The target is a helix-turn-helix DNA binding domain protein from Wphvirus.

Target sequence: MKVERLEVYAMLALAKRVKSSMDVSKKHNWNCTVTKYSSVEVKDAYRYTGDEFKSISQFYAICYKLRDKGLIFLTVGNRYNKSWMSFRHEGIAIMKQYKNSSCN

Starting minibinder sequence: MSMKNFKILMKKMKKVDKKFEAEIQVIIKRIDGQDHIIINILVPKKNMKKIKKHMRKVAKKIKKKLKAKSVRVSFEIKN

Co-folded model of the target and the binder:
């Protein structure tokens, strides 16, 4: 499967947001289980992007592409409900390559 | 939701993942001091009937044991 540049940046932002939640809990070895199934708010993941995205609207557009490629779960909210995202198995597999090669 | 209850929920989801080849998303909303749990499941067509029957039981146990206000489960075919 080919993953576009902005799609990689969006998944990195998701991974950083997930890692932030794990660091805050500091309850140790079960944190990996939390990461696999737990969802984060799309707006919170957007906060972990650099200047790669021009807007949150562009970030959402990329999240839809990631969902369509089967790399993330995406539950889109409305006026009253937040949007949520989390990794699917293939998304985790792709991100393991980046985590092992570029960060700890 | 307490960290103990969160661990229980995630362990149950791990068993479902393994047993049915499922991919699972969990969303936990806290509204007026009460937990609302949303479980979205992607599962192969061959396991759809089995996982639906299994999850009816699991959702009831989760709601009671974790004292959640609601537990909602949805299913979609993987692939």
């Amino acid at each position: 499967m080919k993953v576009e540049r902005l799609e990689v940046y969006a998944m990195l932002a998701l991974a950083k947001r997930v890692k932030s939640s794990m660091d805050v809990s500091k309850k140790h070895n079960w944190n990996c289980t939390v990461t696999k199934y737990s969802s984060v708010e799309v707006k919170d993941a957007y906060r972990y992007t650099g200047d790669e995205f021009k807007s949150i609207s562009q970030f959402y557009a990329i999240c839809y592409k990631l969902r369509d490629k089967g790399l993330i779960f995406l539950t889109v909210g409305n006026r009253y409900n937040k949007s949520w995202m989390s990794f699917r198995h293939e998304g985790i597999a792709i991100m393991k390559q980046y985590k092992n090669s570029s960060c700890n | 939701m307490s960290m103990k209850n969160f661990k229980i929920l995630m362990k149950k989801m791990k068993k479902v993942d393994k047993k049915f080849e499922a991919e699972i998303q969990v969303i936990i909303k806290r509204i007026d001091g009460q937990d609302h749990i949303i479980i979205n499941i992607l599962v192969p067509k061959k396991n759809m009937k089995k996982i639906k029957k299994h999850m009816r039981k699991v959702a009831k146990k989760i709601k009671k044991k974790l004292k959640a206000k609601s537990v909602r489960v949805s299913f979609e075919i993987k692939n």

Every structure and every change in binding described here is a computed prediction, not a measurement.

What does F6K+R30P do to the starting binder? Predicted affinity rises sharply, and this becomes the best design so far. In the binder's first helix, F6 rested against target W30 and V34, whereas lysine only grazes V34. Position 30, in the first strand, has no lasting target contact before or after, while binder Q25 gains a hydrogen bond to target S86. The binder may settle differently, but neither mutation can be credited alone.

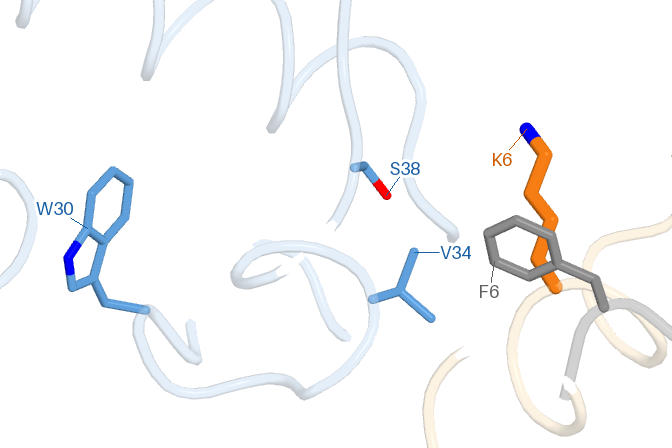
F6K is shown near target W30, V34 and S38, with the old side chain gray, the new one orange and target residues blue. The close-ups each come from a single predicted structure, whose polar contacts are dashed; a bond that most other predictions lack is treated as absent in the text.

With those two kept, how does M10N+K14M+A22L fare? It is predicted to be very damaging and is dropped. In the helix, M10 lay against target T33, V34, Y37 and S38, and binder K14 also met Y37. The binder's loop residue A22 skimmed target H89. The variant cannot be placed reliably, perhaps because short, polar asparagine cannot fill methionine's space.

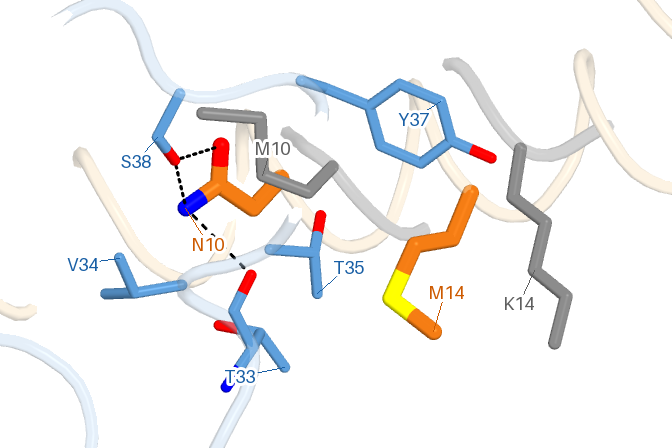
M10N+K14M appears beside target T33, V34, Y37 and S38.

What about M3K+I24S? Predicted affinity falls steeply, so neither is kept. The binder's helix residue M3 touched target M22, and its strand residue I24 leaned on target Y37. Trading two hydrophobic contacts for a charge and a small hydroxyl may be why no convincing complex emerges.

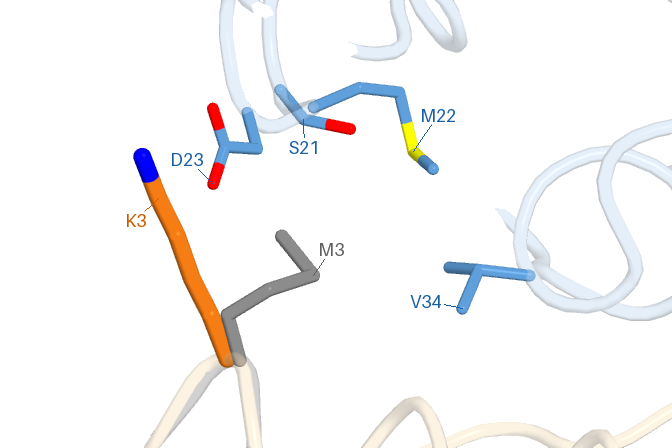
M3K is laid onto the earlier pose near target S21, M22 and D23.

Does K14Y+K78L make a difference? Predicted affinity rises, and both join the best design so far. Binder position 14 exchanges its contact with target Y37 for one with T33, to which the ring may offer a broader surface. Loop position 78 still only brushes target R88, though leucine removes a positive charge near that arginine. Either mutation could contribute, and the gain comes despite binder K18 now lying near the like-charged target K36.

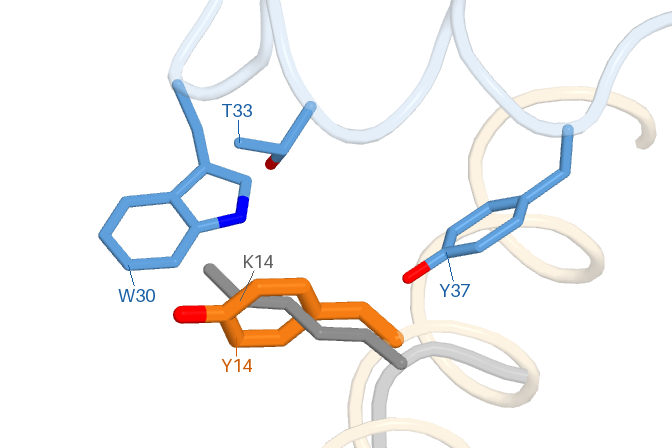
K14Y is shown with target W30, T33 and Y37.

How does the binder take D17E+A22S? The pair is predicted to be highly damaging and is discarded. In the helix, D17 formed a salt bridge with target K36 and hydrogen bonds with target Y37 and H89. Glutamate keeps the charge, but its extra carbon may misalign that network. With the variant's placement uncertain, serine at binder position 22 could also be responsible.

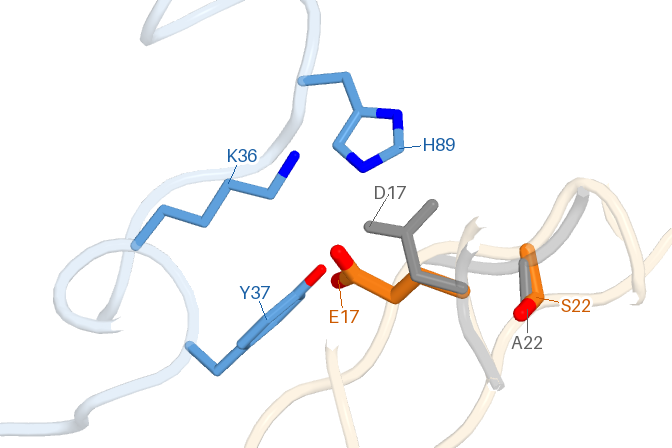
D17E+A22S is overlaid on the earlier pose beside target K36, Y37 and H89.

What follows from E23K+N40L+L42F? Predicted affinity falls a long way, and the set is rejected. Binder E23 made a salt bridge with target R88 and a hydrogen bond to the backbone of target H89. On the binder's second strand, L42 sat against target F73 and R88, while N40 lightly touched target F73 and T75. No dependable arrangement is found, but repulsion between the new lysine and R88 is a plausible cause.

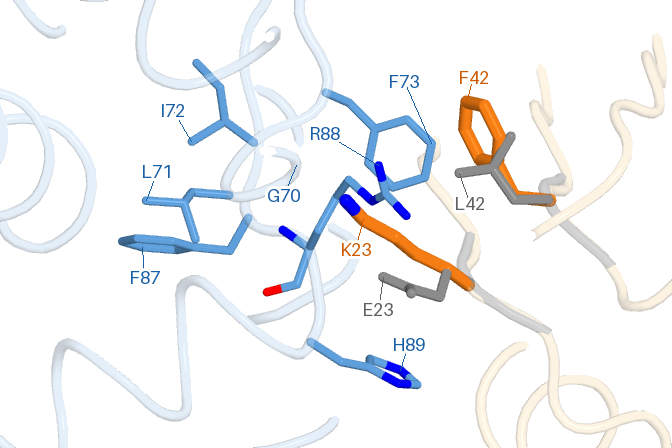
E23K+L42F is set on the earlier pose near target F73, R88 and H89.

Where does Y14E+D17E lead? Predicted affinity falls heavily, leaving the best design so far unchanged. The binder loses the ring that met target T33 and lengthens the acid that paired with target K36, and its position becomes unclear. Both rounds containing D17E have gone badly, which suggests that length matters there, although neither isolates it.

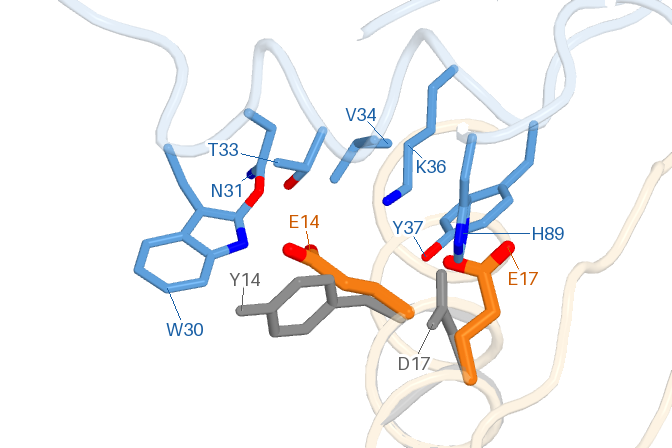
Y14E+D17E is superimposed on the earlier pose with target T33, K36, Y37 and H89.

And if the mutations are M3D+E23L? They are predicted to be severely damaging and are set aside. Aspartate puts a charge where the binder met the hydrophobic target M22, and leucine cannot form a salt bridge with target R88. Either could explain the lack of a trustworthy complex.

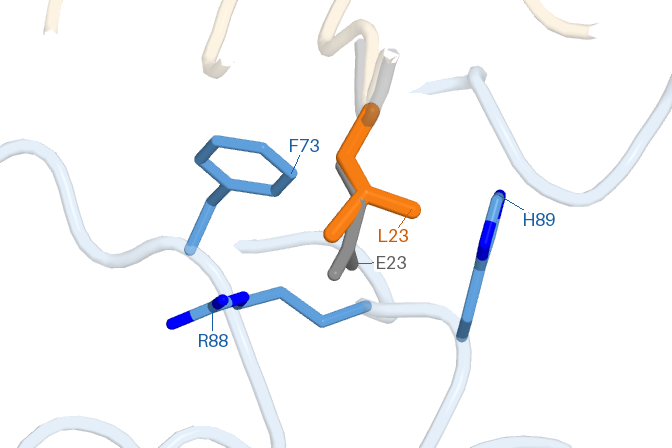
E23L is placed on the earlier pose among target F73, R88 and H89.

What does Y14H+I27S bring? Predicted affinity falls sharply, and both are dropped. On the binder's first strand, I27 nestled against target T75 and W84, a surface that serine is probably too small and polar to cover. Histidine also changes the ring beside target T33, and the variant's fit is too uncertain to separate the effects.

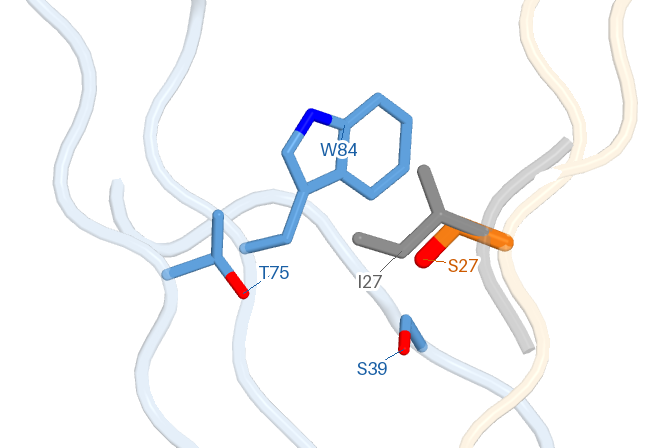
I27S is laid onto the earlier pose by target S39, T75 and W84.

How does I27S+I28V+K29Q compare with the best design so far? It is predicted to be very damaging and is not kept. All three original strand residues touched target W84, though I28 did so only faintly. Shorter side chains may leave that tryptophan uncovered, but no reliable structure is available to confirm it.

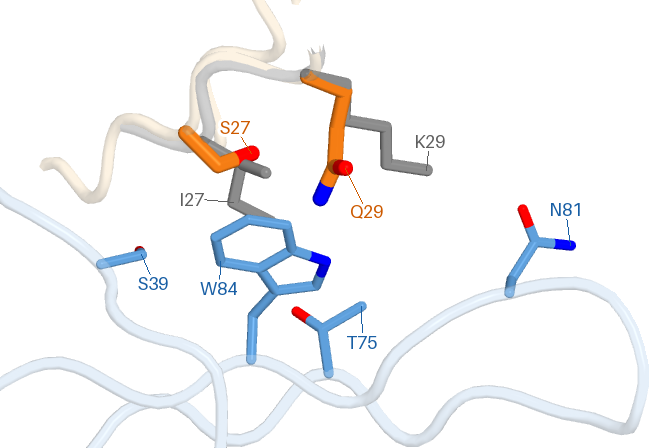
I27S+K29Q is overlaid on the earlier pose near target T75, N81 and W84.

What happens with K6I+Y14F+N40D? Predicted affinity falls greatly, so the design stays as it was. By now binder K6 only grazed target S21, while Y14 met target T33 and N40 skimmed target F73 and T75. A new charge beside the F73 ring might be costly, but these modest contacts do not readily explain why the binder loses a definite position.

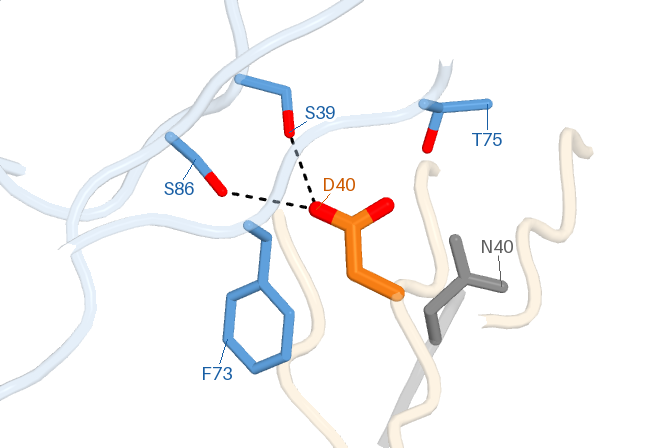
N40D is shown among target S39, F73, T75 and S86.

What is the effect of M10Q+D17Q? The pair is predicted to be strongly damaging and is discarded. Binder M10 fitted against target V34, Y37 and S38, where glutamine offers similar length but more polarity. At position 17, glutamine removes the charge that paired with target K36. Either change could underlie the poorly defined complex.

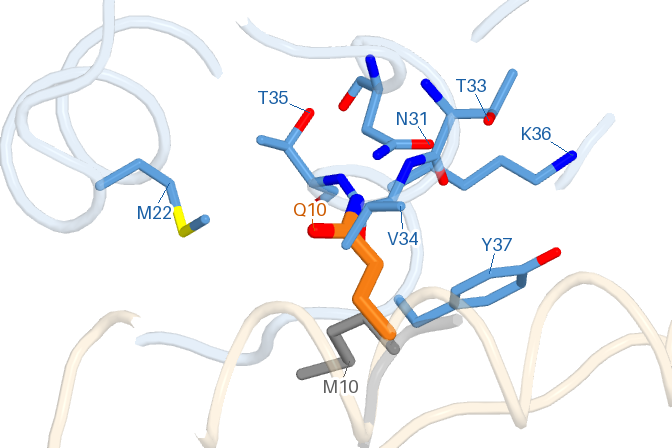
M10Q is set on the earlier pose beside target T33, V34 and Y37.

How does Y14F+A22L+I24M turn out? Predicted affinity falls steeply, and none is retained. The binder loses a hydroxyl near target T33, gains bulk near target H89 and swaps a branched side chain for a flexible one at target Y37. Crowding or looser packing is possible, but the variant has no credible placement to show which.

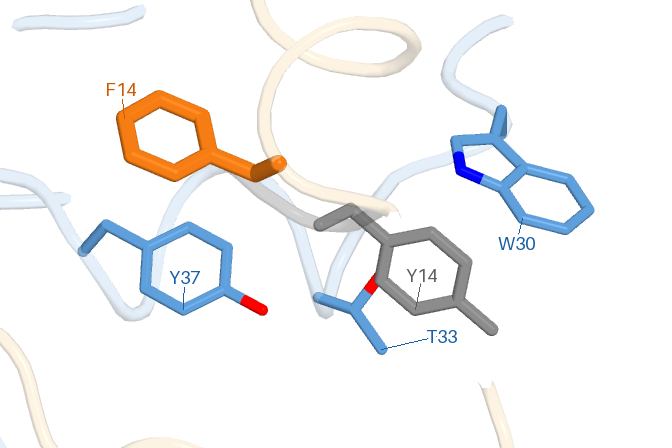
Y14F is superimposed on the earlier pose with target W30, T33 and Y37.

What comes of M3L+M10F+L78E? This round is predicted to be highly damaging, and its mutations are dropped. Leucine stays hydrophobic near target M22, and glutamate could in principle suit target R88, yet the complex is unresolved. One inference is that a rigid ring fits poorly where methionine could bend along target V34, Y37 and S38.

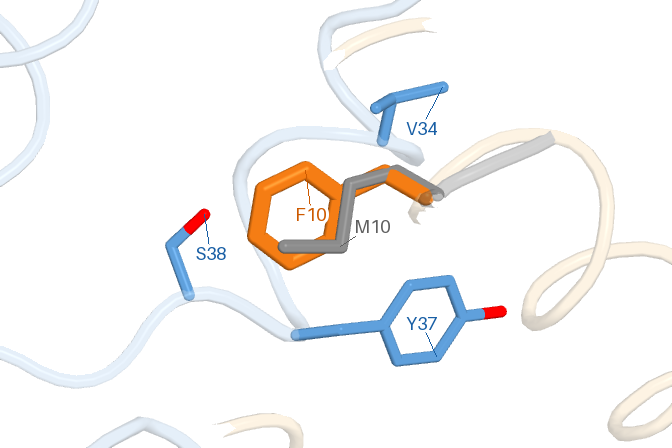
M10F is placed on the earlier pose near target V34, Y37 and S38.

How does the binder respond to K7D+D17Y+Q25N? Predicted affinity falls far below that of the best design so far, which stands. Binder K7 had no persistent contact, but Q25 hydrogen-bonded to target S39, T75 and S86, which the shorter asparagine may not reach. Tyrosine at 17 also gives up the salt bridge to target K36, and no clear binding arrangement remains.

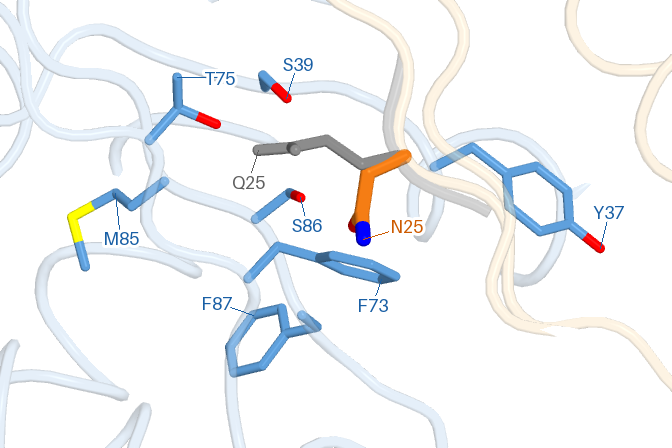
Q25N is laid onto the earlier pose among target S39, F73, T75 and S86.

What does M3Y+E21K+D32G change? It is predicted to be advantageous, and all three are kept. Binder Y3 retains methionine's contact with target M22, reaches target K26 and H28, and hydrogen-bonds to H28. The binder's loop positions 21 and 32 have no stable target contact before or after. The large ring with its polar tip is therefore the likeliest contributor, though it was not tested alone.

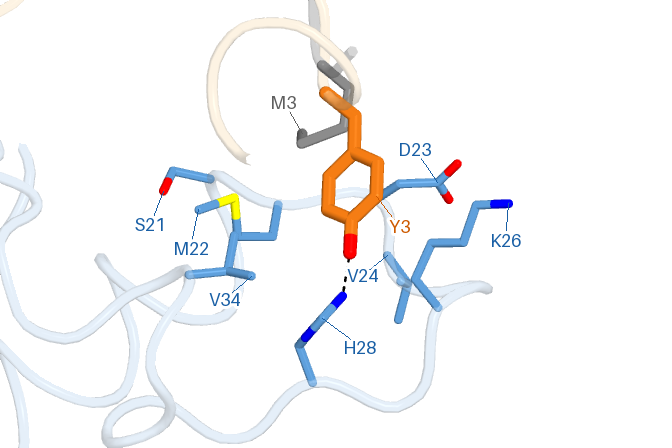
M3Y is shown with target M22, K26 and H28.

The best design overall carries M3Y+F6K+K14Y+E21K+R30P+D32G+K78L. Its interface is modelled with confidence, and its predicted affinity is far above that of the start.

Final sequence: MSYKNKKILMKKMYKVDKKFKAEIQVIIKPIGGQDHIIINILVPKKNMKKIKKHMRKVAKKIKKKLKAKSVRVSFEILN

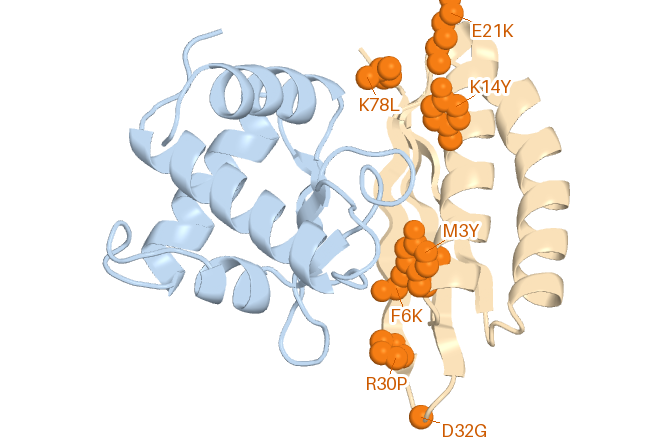
The final complex has the target in pale blue, the binder in pale orange and the side chains that differ from the start as orange spheres.

Against this target, the predictions favor a binder whose first strand pairs, through the backbone of V26, with target Y37 and S39. Along that strand they favor an acidic E23 for target R88, a hydrophobic I24 for target Y37, a long, polar Q25 for target S39, T75 and S86, and a hydrophobic I27 for target T75 and W84. Binder K29 also covers W84, and binder L42 lies against target F73 and R88.

On the helix, they favor a short, acidic D17 for target K36, Y37 and H89, a flexible, hydrophobic M10 for target V34, Y37 and S38, and tyrosines at 3 and 14 for target H28 and T33 respectively. Because mutations always came in groups, each preference is an inference. The predictions argue against removing the acids at binder positions 17 and 23, lengthening 17, shortening 25, charging 3, making 10 polar or aromatic, and putting small polar side chains at 24 or 27.